The target is YcgJ, a putative methyltransferase from a Spirochaetaceae bacterium, and the sequence used may be just one of its domains. The binding site combines helical surfaces, short pieces of strand and several loops.

Target sequence: MELGPGPGYVGLELTKKISVTSLTGCEISPAMLSIAQKNASDYNFPAQYVVGSCMEMPFENESFDTVISNGSLHEWENPLEAFQEIHRVLRHGGRFCITDLRRDVNPLKKALVYYVTRPKEMRRGLLTSLNAAYTVSEIIELLRHSDLRNAIVTRNFFGLCIAGEK

Starting binder, a 64-residue minibinder with three helices: NLPDQFHYVFFVIFFINIYIESDDDDDEEMEEEILKMLKDLGVDNPELAVKIIRDMKKARKKSQ

Predicted structure:
Amino acid sequence: MELGPGPGYVGLELTKKISVTSLTGCEISPAMLSIAQKNASDYNFPAQYVVGSCMEMPFENESFDTVISNGSLHEWENPLEAFQEIHRVLRHGGRFCITDLRRDVNPLKKALVYYVTRPKEMRRGLLTSLNAAYTVSEIIELLRHSDLRNAIVTRNFFGLCIAGEK
Amino acid sequence: NLPDQFHYVFFVIFFINIYIESDDDDDEEMEEEILKMLKDLGVDNPELAVKIIRDMKKARKKSQ
């Protein structure tokens, strides 16, 4: 399952790289779901996208083998509730990987992210997202209060990764 | 339209991140894909941007 897929590119690109039997996306925006469904058709992959909140997902307990998210964590109103829901919908032995930008990226990396952001009108929005993003230390502290507290949190080049197993 | 473009920018950043973190020998194929994405975005000098990204990957490997 993919949380906050937007237009669905991350999940759909993963279906090209690994053997995936099904892909379900959970997205709050109906407009983005329409775009994601169109993109899934262009990829020739039978993805299912549903409207829902990551803090109250419209799925039963233990429904998924894997949960992924990219670029959404900084937008979650209550990340603790989202972590609990991720734990709930994963089967035992299920895995998760949550990625986002991190706020403490160095100035040269910020400059590259800024430069590749086009059209230029989107640069303020990208900087807003970067400034709203968590640090690794902040995520470790949030996770300590959740059922995902044993997750491994790592820095990557532009961001962070929260990875683990139920 | 702008929200779709914004999400595409996040995807491009995600892909660049995978490239830099990768230890694979398929650098040339991934670099060509990055160049295509940067051109699609309308970056002013996408070839220079790919060179900078490649240099950052080399610097990261050296610091390991």
């Amino acid at each position: 399952m993919e949380l906050g897929p937007g237009p669905g590119y991350v999940g759909l690109e993963l279906t090209k790289k690994i053997s995936v039997t099904s892909l379900t996306g959970c997205e709050i925006s109906p407009a983005m779901l329409s775009i994601a469904q169109k993109n899934a058709s262009d990829y020739n992959f039978p993805a299912q996208y549903v409207v829902g909140s990551c803090m109250e997902m419209p799925f039963e307990n233990e429904s998924f083998d894997t949960v992924i998210s990219n670029g959404s964590l900084h937008e979650w109103e209550n990340p603790l509730e989202a972590f609990q829901e991720i734990h709930r919908v994963l089967r035992h032995g299920g895995r998760f990987c949550i990625t986002d930008l991190r706020r403490d990226v160095n100035p040269l990396k910020k400059a590259l992210v800024y430069y590749v952001t086009r059209p230029k009108e989107m640069r303020r929005g990208l900087l807003t997202s970067l400034n709203a993003a968590y640090t690794v230390s902040e995520i470790i502290e949030l996770l300590r209060h959740s059922d995902l507290r044993n997750a491994i949190v790592t820095r990557n080049f532009f961001g962070l990764c929260i990875a683990g197993e139920k | 339209n702008l929200p779709d473009q914004f999400h595409y920018v996040f995807f491009v950043i995600f892909f660049i991140n995978i490239y830099i973190e990768s230890d694979d020998d398929d650098d040339e194929e991934m670099e060509e894909e990055i160049l295509k994405m940067l051109k699609d975005l309308g970056v002013d000098n996408p070839e220079l941007a790919v060179k900078i990204i490649r240099d950052m990957k080399k610097a990261r490997k050296k610091s390991q």

Everything said here about binding comes from computed structures and outcomes, not from measurements. Each design is compared with the parent sequence, the best one so far. Mutations are always in the binder.

Design 1 carries N17E and V43T. Asn17, in helix 1, hydrogen-bonds to target Asn156 and the backbone of Phe157 and Phe158, while Val43, in a loop, rests against target Tyr115 and Val116. The predicted effect is positive, and both mutations enter the parent sequence. Glu17 bonds to the target backbone at Phe158 and Gly159, and Thr43 to that of Val116. Either could explain the gain, since carboxylates and hydroxyls both suit exposed backbone groups.

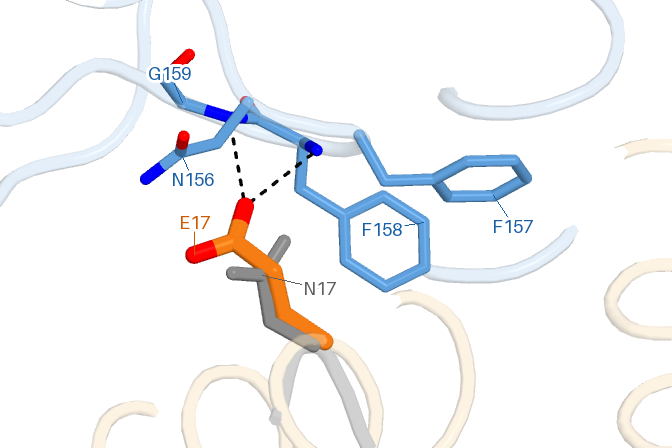
N17E beside target residues Asn156 to Gly159, with the old side chain gray, the new one orange and the target's residues blue. Here and below, any dashes link polar atoms that lie close in one sampled model; the text follows the consensus of the predictions, so the two can differ.

Design 2 combines E17R, L38T and M56F. Glu17 holds the target's Asn156–Gly159 loop, Leu38 in helix 2 touches target Val116, and Met56 in helix 3 touches target Leu112 and Phe157. The predicted effect is strongly negative, and no reliable binding mode emerges. Arginine cannot accept hydrogen bonds from backbone amides as glutamate can, but the other mutations may share the blame.

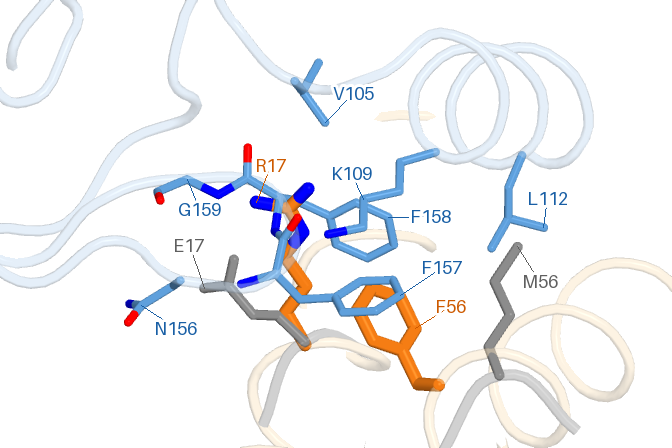
E17R and M56F overlaid on the parent's pose, near target Leu112 and Asn156 to Gly159.

Design 3 makes D4E early in helix 1, where Asp4 lies against target Ile35. This has a positive predicted effect and is kept. Glu4 also touches Ile35, so the contacts offer no explanation, though glutamate generally suits a helix better.

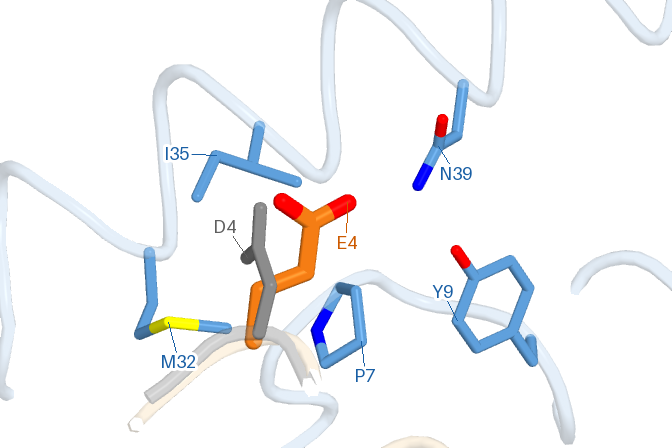
D4E with target Pro7, Met32 and Ile35.

Design 4 pairs Q5Y with E21N, both in helix 1. Gln5 began with a hydrogen bond to the backbone of target Arg118 and contacts with Pro119 and Met122; Glu21 touches target Asn156 and Phe157, bonding to the latter's backbone. The prediction turns sharply negative, leaving the binder's placement uncertain. Polar contacts at both ends of the helix may be disrupted.

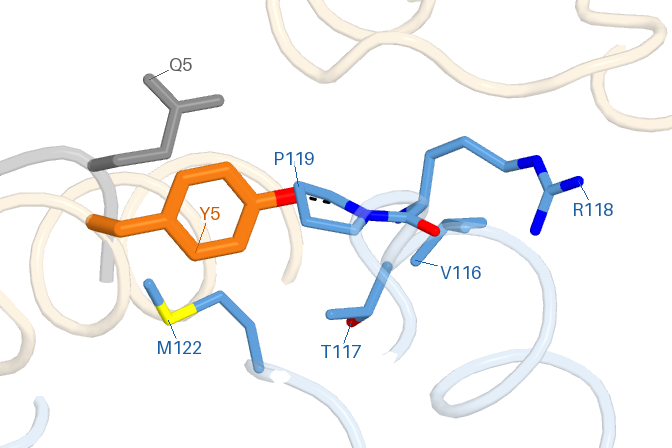
Q5Y near target Arg118, Pro119 and Met122.

In design 5, R60H replaces a helix 3 arginine that leans on target Phe157. The predicted effect is positive, so His60 joins the parent sequence. It touches the same residue, and its compact ring may sit more comfortably against an aromatic partner.

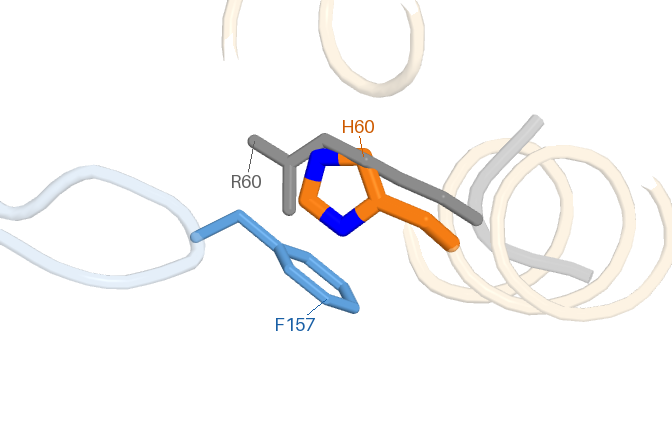
R60H next to target Phe157.

Design 6 introduces L38F, where leucine contacts target Val116. Here the predicted effect is negative. Phe38 still reaches Val116, but binder Thr43 loses its contact and hydrogen bond with that residue. In this setting, the larger ring may displace the binder's loop.

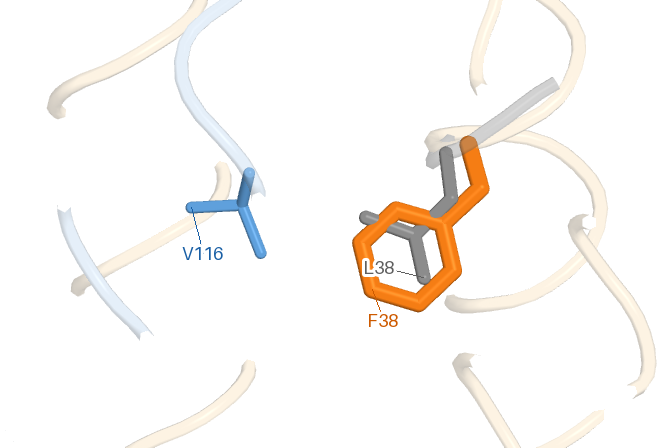
L38F next to target Val116.

Design 7 contains E21S and I53M. Glu21 bonds to the backbone of target Phe157, and Ile53, in helix 3, meets target Leu112. A large negative effect is predicted. Met53 retains Leu112, whereas Ser21 has no lasting contact with the target. Serine may be too short, although its role is not isolated.

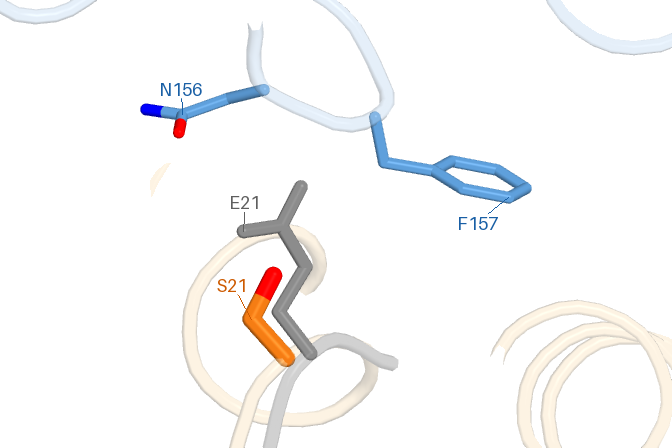
E21S near target Asn156 and Phe157.

Design 8, E17D, shortens the side chain that touches target Asn156 and bonds to the backbone from Phe157 to Gly159. The predicted effect comes out negative. Asp17 keeps those bonds but leaves Asn156, while binder Phe14 loses target Val10 and binder Glu21 stops packing against target Phe157. The shorter reach may shift the helix.

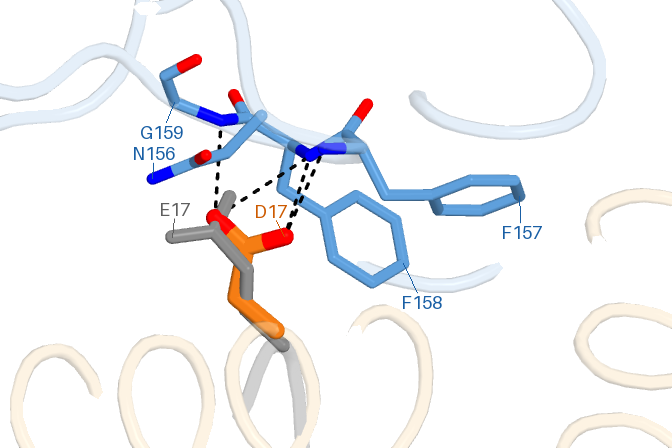
E17D beside target Asn156 to Gly159.

Design 9 alters helix 1 with E4S, I13F and E17D. Glu4 touches target Pro7 and Ile35, Ile13 touches target Val113 and Phe158, and Glu17 grips the Asn156–Gly159 loop. The predicted effect is neutral, leaving the parent sequence unchanged. Ser4 meets target Met32 and Ile35, Asp17 keeps the loop bonds, and Phe13 adds target Leu101, Leu112 and Val116. That wider hydrophobic contact may offset the cost of aspartate.

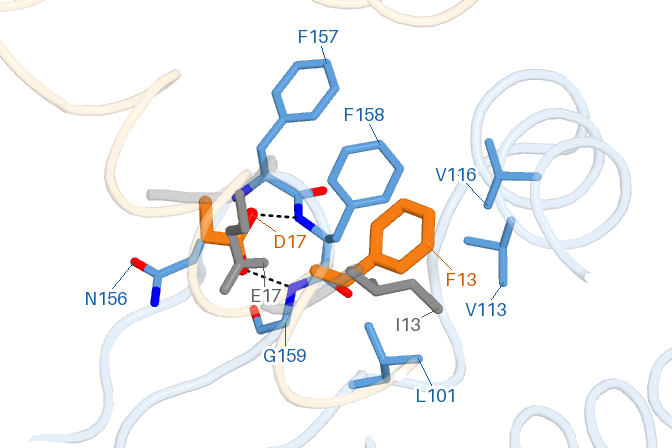
E17D and I13F among target Leu101, Val113, Val116 and Asn156 to Gly159.

Design 10 is F6L, at a helix 1 position lying across target Met122, Gly125 and Leu126. The predicted effect is positive, and the mutation is carried forward. Leu6 touches only Gly125, but neighboring binder His7 gains a hydrogen bond to target Glu75. A smaller side chain may let the helix settle into a better position.

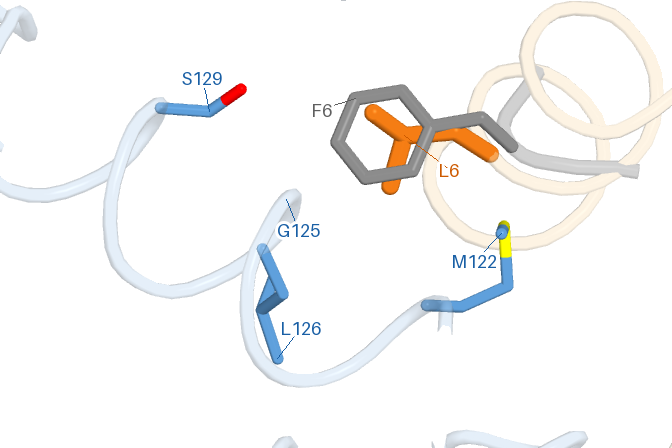
F6L with target Met122, Gly125 and Leu126.

Design 11 groups L38F, N45D and I53L. Leu38 contacts target Val116, Asn45 in the binder's loop grazes target Tyr115, and Ile53 contacts target Leu112. Their predicted effect is neutral, and none is retained. Phe38 and Leu53 keep the old partners, and the backbone of Asp45 bonds to Tyr115. Gains and losses along helix 1 may cancel.

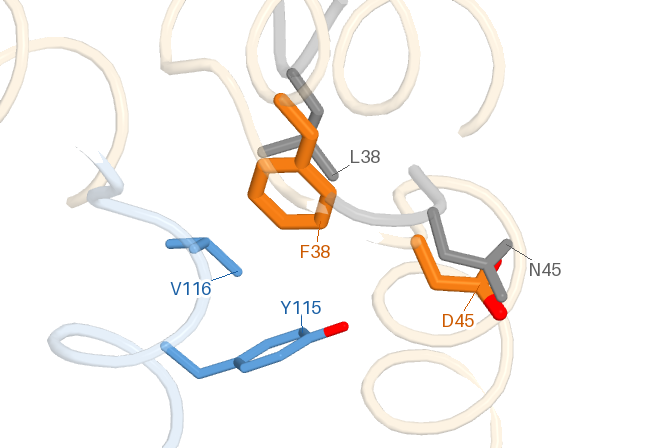
L38F and N45D beside target Tyr115 and Val116.

Design 12 has I13V, E17A and G42A. Ile13 sits against target Val113 and Phe158, Glu17 bonds to the Asn156–Gly159 loop, and the backbone of loop residue Gly42 bonds to target Arg118. The predicted effect is heavily negative, with no dependable model of the complex. Alanine cannot make Glu17's hydrogen bonds, but reduced packing at 13 or a stiffer loop could also contribute.

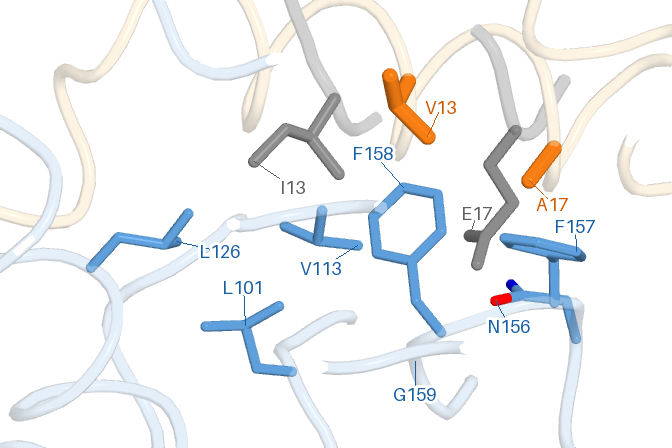
E17A and I13V near target Val113 and Asn156 to Gly159.

Design 13 tests I53L alone, where isoleucine meets target Leu112. The effect is predicted to be negative. Leu53 keeps that contact, while the distant bond from binder His7 to target Glu75 disappears. The local contacts do not show why.

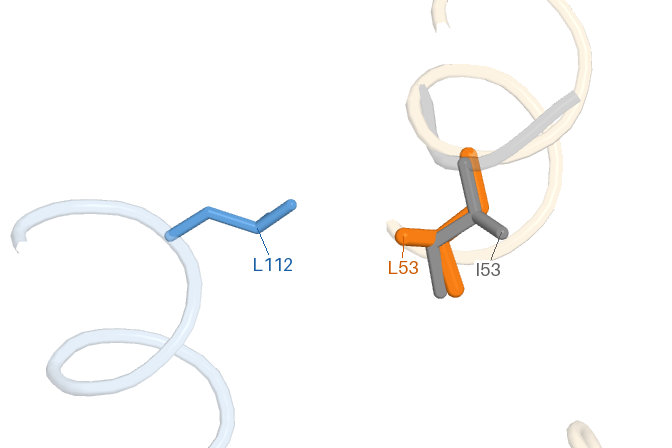
I53L next to target Leu112.

Design 14 makes F14H in helix 1, where the ring touches target Val10, Asn70 and Thr99. The predicted effect is negligible, so Phe14 stays. His14 keeps Asn70 and Thr99, suggesting that this partly polar patch accepts either ring.

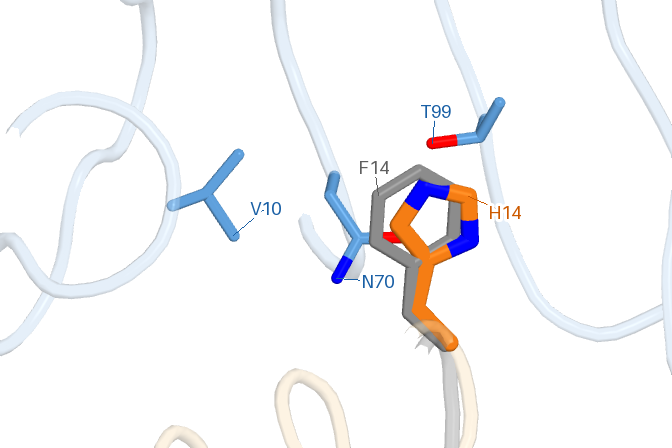
F14H with target Val10, Asn70 and Thr99.

In design 15, I16M changes a helix 1 residue resting on target Phe158. With a neutral predicted effect, it is not adopted. The longer Met16 also reaches target Leu112, but that apparently adds little by itself.

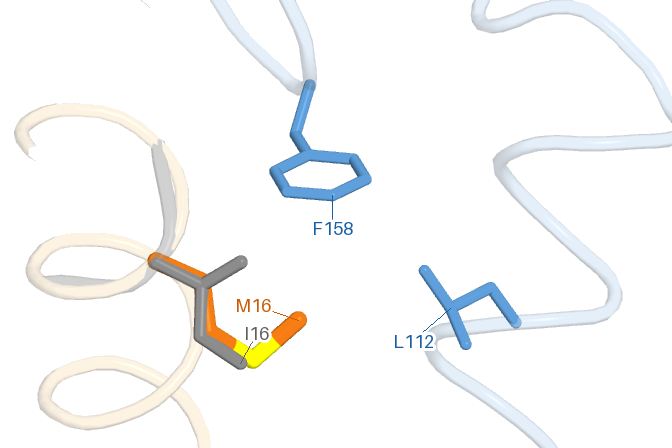
I16M with target Leu112 and Phe158.

Design 16 carries E17W, replacing the carboxylate bonded to the target backbone from Phe157 to Gly159. The predicted effect is strongly negative. Trp17 lies against target Thr99, Asn156 and Phe157 without any of those hydrogen bonds. Bulk seems a poor substitute for an acceptor here.

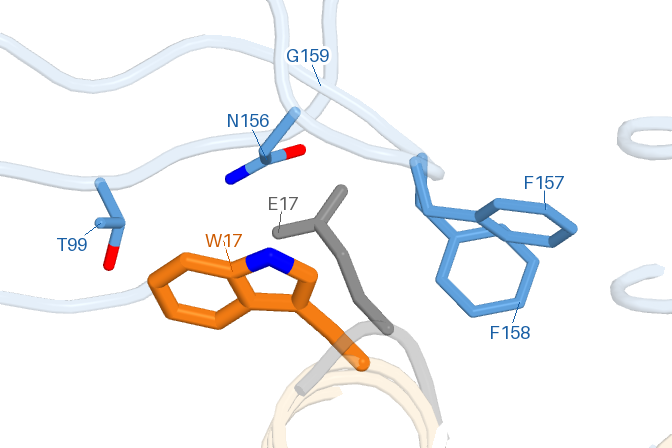
E17W with target Thr99 and Asn156 to Gly159.

Design 17 combines I20V, E21R and I53L. Ile20, in helix 1, touches target Phe157 and Phe158, Glu21 bonds to the Phe157 backbone, and Ile53 meets target Leu112. Together they have a large negative predicted effect. Val20 loses Phe158, Arg21 only brushes target Asn156, and Leu53 keeps Leu112. A looser hold on the target loop is a plausible cause.

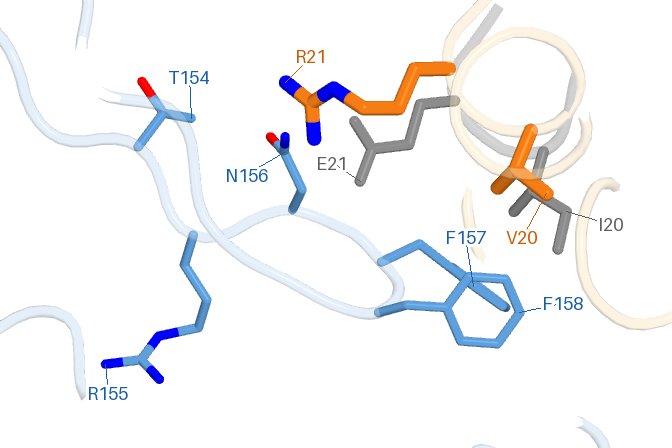
E21R and I20V near target Asn156, Phe157 and Phe158.

Design 18 brings together I16M, L38F and I53L, whose original residues touch target Phe158, Val116 and Leu112, respectively. The predicted effect is positive, and all three are kept. Met16 and Leu53 now each contact both Leu112 and Phe158, while Phe38 stays on Val116. None helped alone, so the gain probably comes from their repacking the hydrophobic interface jointly.

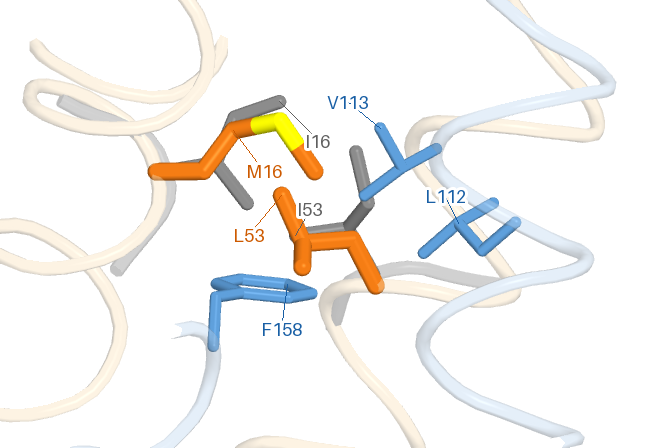
I16M and I53L with target Leu112, Val113 and Phe158.

Design 18 is the best overall, with a confidently modelled interface and a large positive predicted effect relative to the start. It carries D4E, F6L, I16M, N17E, L38F, V43T, I53L and R60H.

Final sequence: NLPEQLHYVFFVIFFMEIYIESDDDDDEEMEEEILKMFKDLGTDNPELAVKILRDMKKAHKKSQ

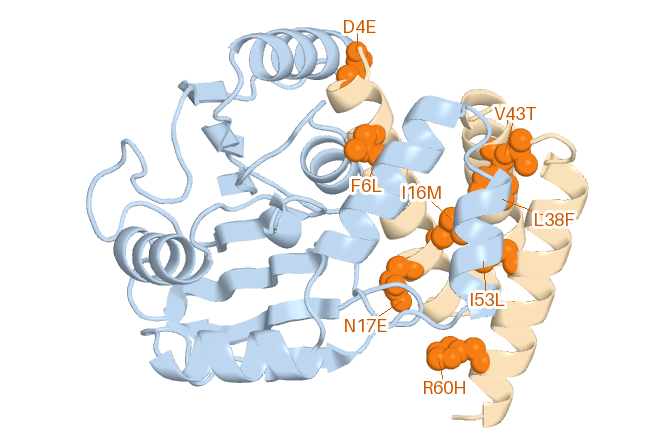
The final complex, with the target pale blue, the binder pale orange and side chains that differ from the start as orange spheres.

The predictions favor a binder whose first helix lays hydrophobic side chains along the site: Phe10 against target Gly71, His74 and Leu101, Phe11 against target Tyr9 and Val10, and Ile13 against target Leu101, Val113 and Phe158. They prefer glutamate to aspartate at binder position 4 and leucine to phenylalanine at 6, with His7 bonding to target Glu75. Either phenylalanine or histidine serves at 14.

The clearest predicted preference is for a hydrogen-bond acceptor at binder position 17, facing the target backbone from Phe157 to Gly159. Glutamate fares best, aspartate is less suitable, and tryptophan is to be avoided, as probably are arginine and alanine. Glu21 is also worth keeping: it makes no clear contact in the final model, but every design replacing it fares much worse, always alongside other mutations.

Around target Leu112, Val116, Phe157 and Phe158, the predictions favor hydrophobic residues fitted as a group, with binder Met16, Phe38 and Leu53 supported by Ile20, Met56 and His60. The binder's loop complements them, with Thr43 bonding to the backbone of target Val116 and Asp44 forming a salt bridge with target Arg118. Phe38 or Leu53 introduced alone is disfavored, so these positions are best judged together.